Mutating a minibinder against a protein tyrosine phosphatase

The target is a protein tyrosine phosphatase: MKKVCFVCLGNICRSPMAEFVMKSLTDELEIESRATSGWEHGHPIHEGTQGILKQYGIAYDVKKDSTKMSSDDFEYFDVIIGMDASNVENLKAMSDPKYHNKIVQFAEESVPDPWYTGDFEDTYQRVLSGCQEWVKKLT

The starting binder is: QSLEEQIVEQMFYEMAKDPSTRHQSALKRLAKENGVPLKEVLVFMKANENELELLWERVKAQVESQ

The predicted pose of the binder on its target:
Amino acid sequence: MKKVCFVCLGNICRSPMAEFVMKSLTDELEIESRATSGWEHGHPIHEGTQGILKQYGIAYDVKKDSTKMSSDDFEYFDVIIGMDASNVENLKAMSDPKYHNKIVQFAEESVPDPWYTGDFEDTYQRVLSGCQEWVKKLT
Amino acid sequence: QSLEEQIVEQMFYEMAKDPSTRHQSALKRLAKENGVPLKEVLVFMKANENELELLWERVKAQVESQ
């Protein structure tokens, strides 16, 4: 079973949204999410992301909290997907070059961070579209 | 150190001292208390994410040493 990790800055908005959207589309992958930063460590999924997941009927783990990407995570996951270009750059800076080939960007365009924009619906539409493409690629 | 950076640093101290602190709520309150529009603090944070990660690690270490 391929192991996939979505990564954003805080692991409370974009990457948990991608994790649970992706889980709603397939049972064939091990899917988790992580942060590049420790700012939100231990905090739950952002209320805006929870609201979107509930609105679209997507099951999620209410006990999931933000976890910073660890050195062991770079070995463990087969594909590491940064939600924007900055996430990808930071993941490479955090990791041994031997892992850089598994670090990729979620979509051609960076996914906007609703933590800053306030627009969780726009982020959701982009995440859904990208997850649908990733399911095709990985399954 | 800009006023926006001081606001973020204080938010980080609150988060480090009390893990239940919600950064959005703390940021809104601190921006208001300092007379800075929240949007300006958010723009500053977006432009300086890497520098702010270093600041967070420093603040966290300082709180843990106390």

All structures and binding effects here come from computation, not measurement.

Problem. The starting binder has no reliable pose, so its Glu53 has no known contacts. True or false: E53S boosts predicted affinity.

Solution. False; it stays about level. The mutant also lacks a pose, and the start remains the running best.

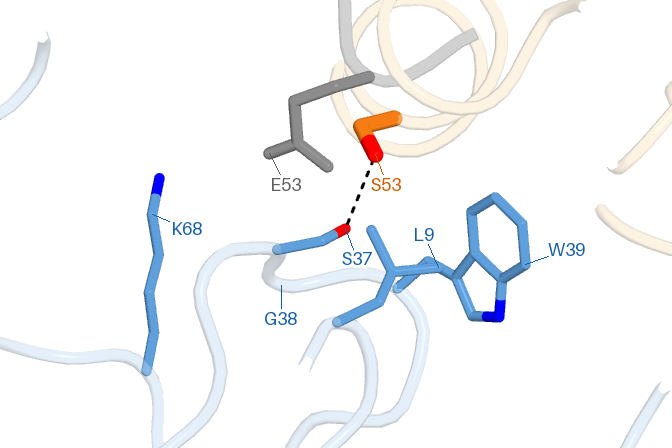
E53S near target Ser37, Trp39 and Lys68, with the old side chain gray, the new orange and target residues blue. Only one of the repeated predictions is pictured each time, with dashes for its possible hydrogen bonds; a bond that most other predictions lack is treated as absent in the text.

Problem. With contacts still unknown, does T21E+R22L+E53H lower predicted binding?

Solution. No, it hardly moves, and no convincing pose emerges.

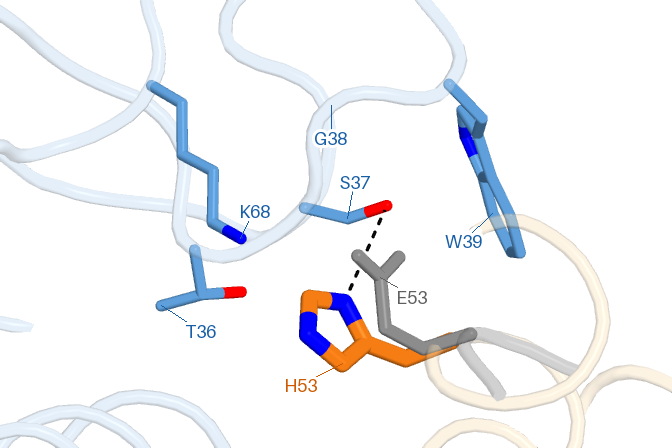
E53H near target Ser37, Trp39 and Lys68.

Problem. Binder Arg22 and Trp56 likewise have no established partners. How does R22K+W56Y compare with the running best?

Solution. It wins in predicted affinity and becomes the running best. A pose appears, with binder Tyr56 against target Gly38 and Trp39, while Lys22 makes no lasting contact. Aromatic packing may help, but neither mutation is tested alone.

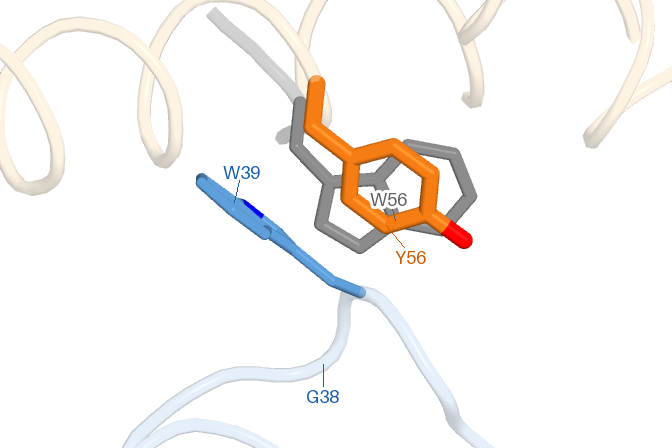
W56Y near target Gly38 and Trp39.

Problem. Binder Glu49, in helix 3, sits against target Leu9 and Tyr116, hydrogen-bonding to the latter, near the like-charged Asp113. Can E49I be made without losing binding?

Solution. No, predicted binding drops sharply and the pose becomes uncertain. The polar contact probably outweighs any repulsion.

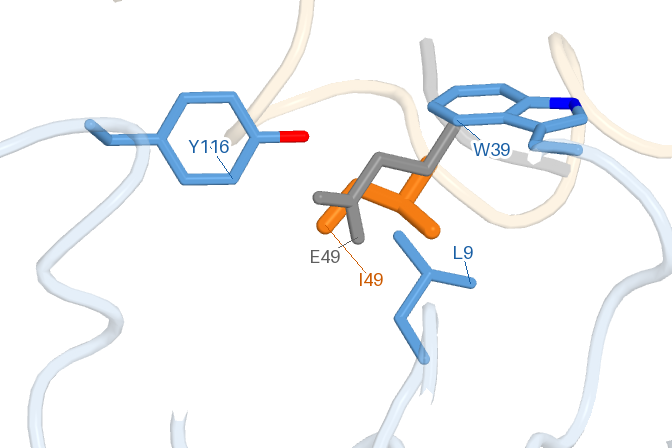
E49I near target Leu9, Trp39 and Tyr116.

Problem. Binder Thr21 grazes target His43, while binder Glu53 hydrogen-bonds to target Ser37, Trp39 and the Gly38 backbone. True or false: T21V+E53D raises predicted affinity.

Solution. False; it stays about level, and neither mutation is kept. Val21 still grazes His43, and Asp53 retains Ser37 packing and the Trp39 bond, though binder His23 stops packing against His43. A shorter acid seems tolerable.

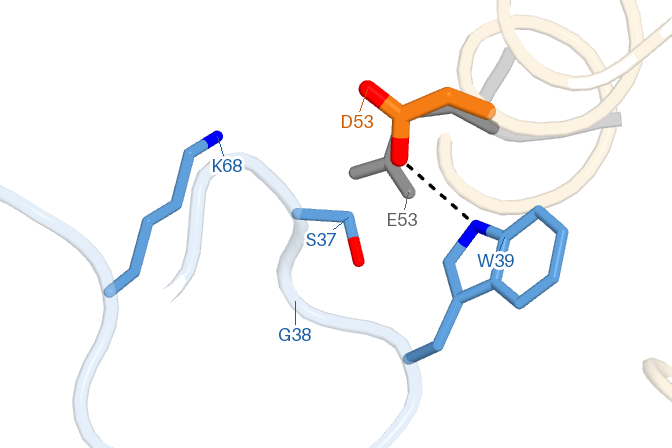
E53D near target Ser37, Gly38 and Trp39.

Problem. Binder Leu27 brushes target Trp115, and binder Met45 rests against target Trp39 and Trp115. Does L27E+M45Q weaken predicted binding?

Solution. Yes, and no dependable pose remains. Polar replacements probably suit these aromatic rings poorly, though either could be responsible.

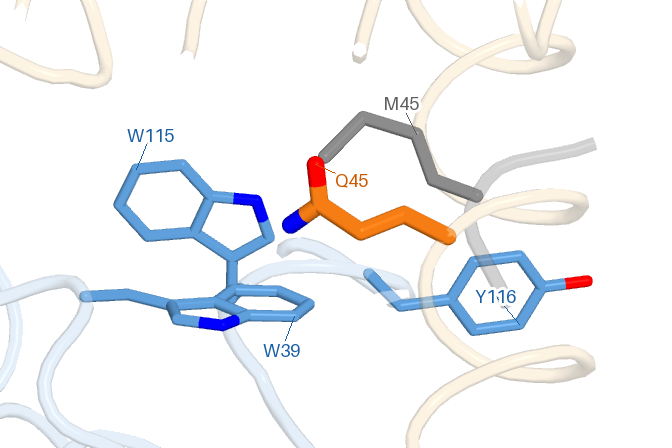
M45Q near target Trp39, Trp115 and Tyr116.

Problem. Binder His23, in helix 2, lies against target Glu40 and His43 and hydrogen-bonds to Glu40. How does H23S compare with the running best?

Solution. It is far ahead in predicted affinity and is carried forward. Ser23 hydrogen-bonds to target Glu40 and Trp115. Binder Leu42 gains Trp115 packing and binder Tyr56 bonds to the target's Gly38 backbone, while binder Glu53 loses its bond to target Ser37. The small hydroxyl side chain may let the surfaces fit more closely.

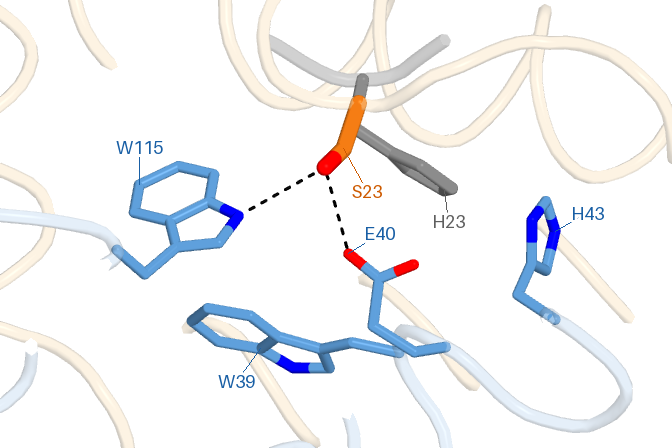
H23S near target Glu40, His43 and Trp115.

Problem. In binder helix 3, Leu42 meets target Trp115 and Tyr116, Lys46 meets Tyr116, and Tyr56 meets target Gly38 and Trp39. Is L42Y+K46S+Y56A safe for binding?

Solution. No, binding is predicted to drop. Tyr42 keeps both partners, but Ser46 only skims Tyr116, and Ala56 only Trp39. Binder Lys22 loses a salt bridge to target Glu47, and binder Asn50 a hydrogen bond to target Asn90. Shortened side chains plausibly cost packing, though their effects are not separated.

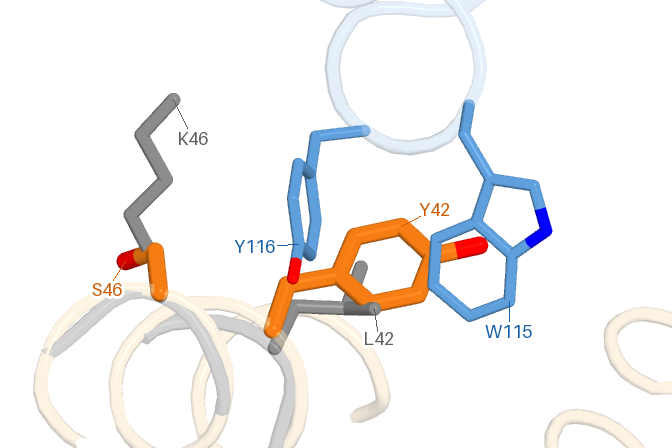
L42Y+K46S near target Trp115 and Tyr116.

Problem. Binder Thr21 grazes target His43, and binder Ser23 bonds to target Glu40 and Trp115. True or false: T21Y+S23Y improves predicted affinity.

Solution. False; it falls steeply, leaving no credible pose. A ring may not fit where serine does, although Tyr21 could contribute.

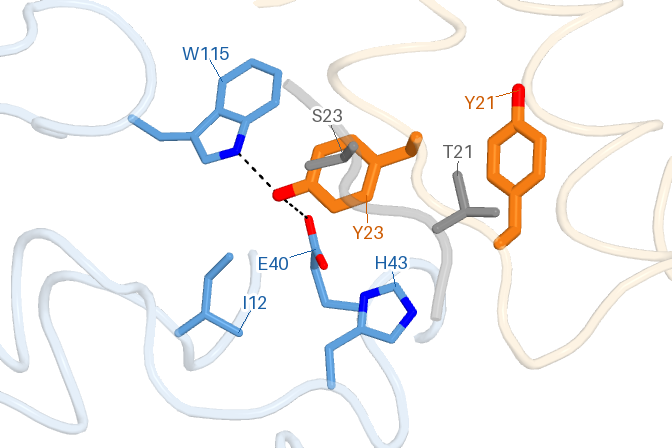
T21Y+S23Y near target Glu40, His43 and Trp115.

Problem. Binder Ser23 links target Glu40 and Trp115, while binder Leu42 leans on target Trp115 and Tyr116. Does predicted binding go down after S23K+L42W?

Solution. Yes, greatly, and the binder cannot be placed reliably. Both replacements are larger, so crowding around Trp115 is plausible.

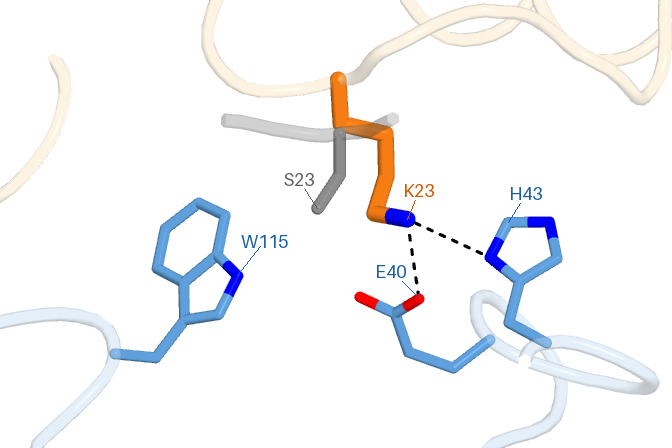
S23K near target Glu40, His43 and Trp115.

Problem. Binder Met15, in helix 1, skims target Trp39, Glu40 and His43. The backbone of binder Pro19 bonds to His43, and binder Glu49 engages target Leu9 and Tyr116. How does M15R+P19N+E49I compare with the running best?

Solution. It falls short in predicted affinity. Arg15 gains a salt bridge to Glu40 and hydrogen bonds to His43 and the Trp39 backbone, and Asn19 adds a bond to the target's His41 backbone. Ile49, however, makes only glancing contacts. The gains apparently cannot offset losing the hold on Tyr116.

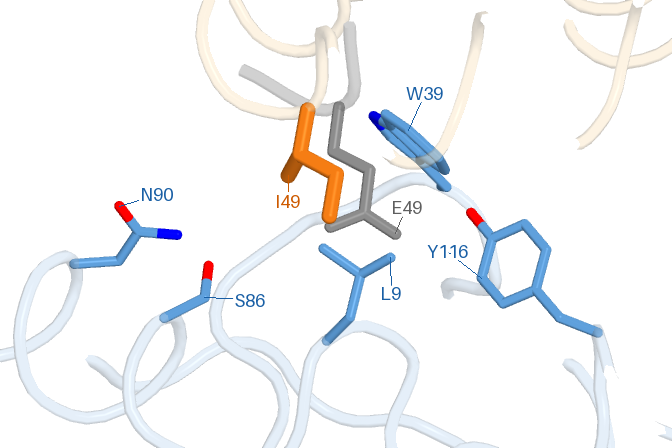
E49I near target Leu9, Ser86, Asn90 and Tyr116.

Problem. Binder Thr21, in a loop, brushes target His43, while Leu38 and Val41 in binder helix 3 have no consistent target partners. Can T21L+L38I+V41M be made without sacrificing binding?

Solution. Yes, predicted binding improves, and this mutant becomes the running best. Leu21 still just brushes His43, and Ile38 and Met41 gain no partners, so the contacts do not explain the improvement.

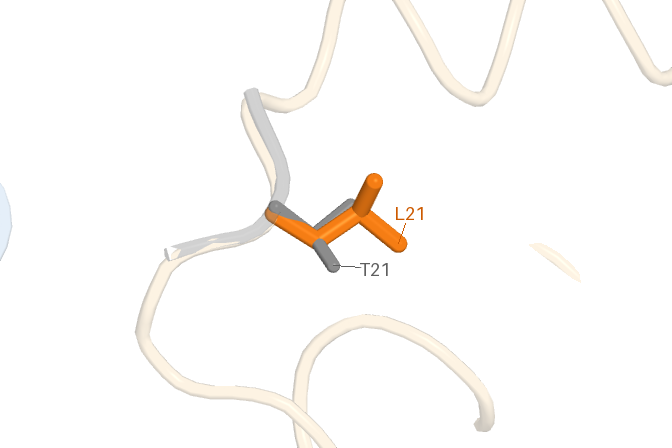
T21L, with no target residue near enough to draw.

Problem. Binder Lys46 rests on target Tyr116. Binder Glu53 touches target Ser37, hydrogen-bonds to Trp39 and forms a salt bridge with Lys68. True or false: K46L+E53W strengthens predicted binding.

Solution. False; it weakens greatly, with no trustworthy pose. A bulky, neutral tryptophan cannot keep the salt bridge, a possible cause, but K46L may share the blame.

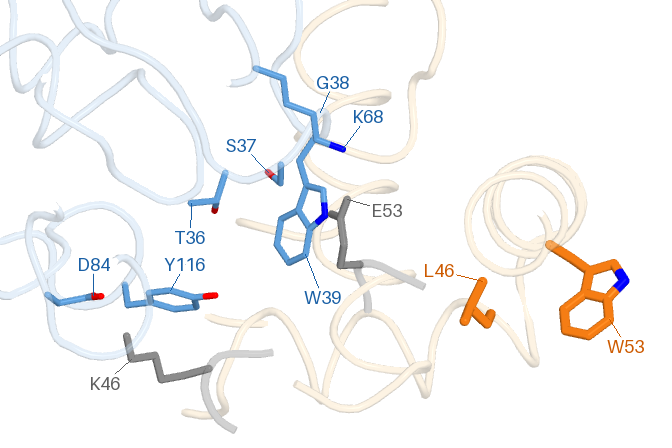
K46L+E53W laid onto the earlier design's pose, near target Trp39, Lys68 and Tyr116.

Problem. Binder Ser23 still hydrogen-bonds to target Glu40 and Trp115. Does S23I reduce predicted binding?

Solution. Yes, by a wide margin. Ile23 presses against target Glu40 and His43 without those bonds, and binder Leu27 loses its Trp115 packing. Contacts gained elsewhere do not compensate. Together with the histidine, tyrosine and lysine mutants, this suggests the position needs both small size and polarity.

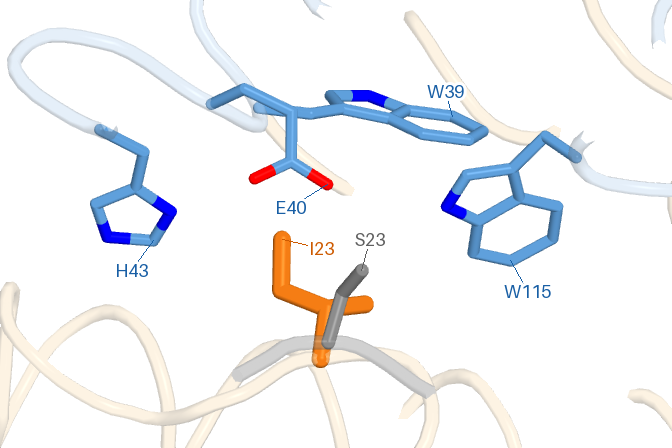
S23I near target Glu40, His43 and Trp115.

Problem. Binder Glu49 contacts target Leu9 and bonds to Tyr116, close to the acidic Asp113. How does E49K compare with the running best?

Solution. It falls far short in predicted affinity. Lys49 keeps only the Leu9 packing. As with isoleucine, losing the Tyr116 contact seems to cost more than removing the like charge saves.

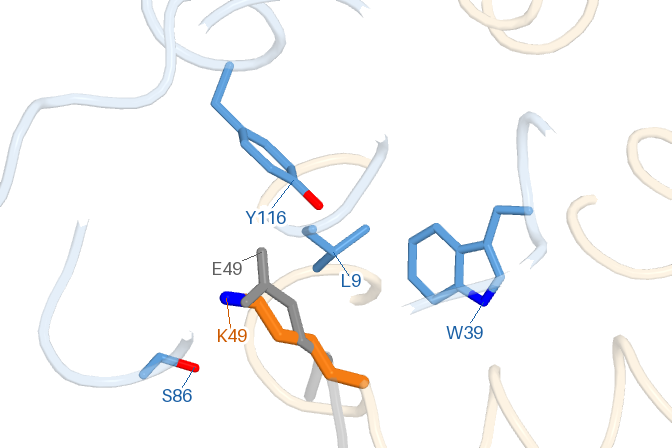
E49K near target Leu9 and Tyr116.

Problem. Binder Gln24 hydrogen-bonds to target His46 and the Trp115 backbone. Binder Leu42 and Met45 cover target Trp115 and Tyr116, with Met45 also reaching Trp39. Is Q24K+L42M+M45E safe for binding?

Solution. No, predicted binding drops heavily and the pose is no longer reliable. New charges beside the aromatic patch are a likely cause, though no mutation is isolated.

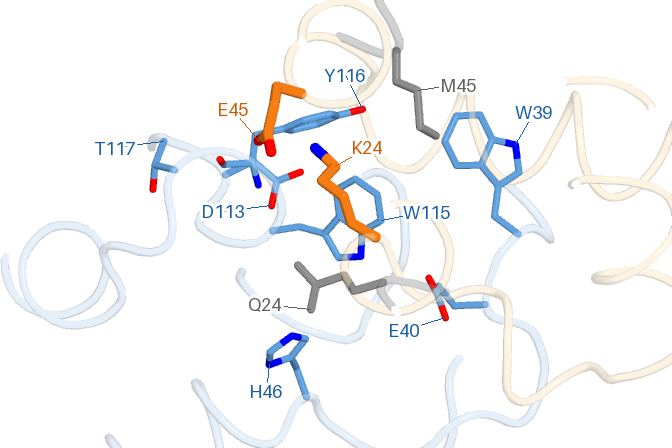
Q24K+M45E laid onto the earlier design's pose, near target Trp39, His46, Trp115 and Tyr116.

The overall best, predicted to bind far better than the start, carries T21L+R22K+H23S+L38I+V41M+W56Y: QSLEEQIVEQMFYEMAKDPSLKSQSALKRLAKENGVPIKEMLVFMKANENELELLYERVKAQVESQ

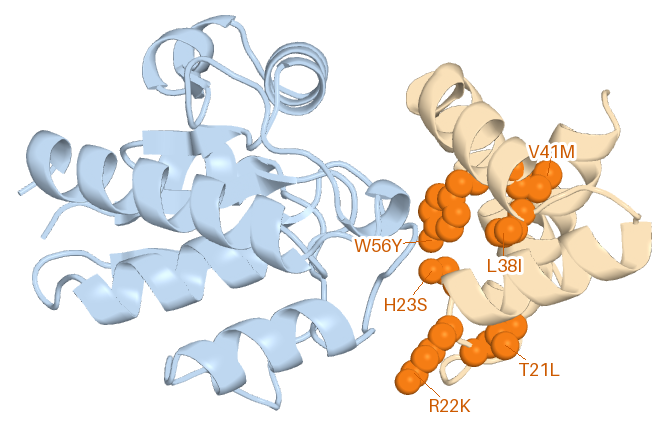
The final complex, with the target pale blue, the binder pale orange and side chains changed from the start as orange spheres.

The predictions favor a binder that covers target Trp39, Trp115 and Tyr116 with nonpolar side chains, here Phe12, Leu27, Leu42, Met45 and Leu52, joined by Lys46 against Tyr116 and an aromatic Tyr56 against target Gly38 and Trp39.

The clearest preferences are polar: a small hydrogen-bonding serine at binder position 23 for target Glu40 and Trp115, and glutamate at 49 for target Tyr116. Less directly, the predictions support keeping binder Gln24 by target His46 and an acid at 53 by target Trp39 and Lys68. They disfavor enlarging Ser23 or replacing Glu49 and, on evidence from combined mutations only, making position 45 polar, trimming 46 and 56, or putting tryptophan at 53.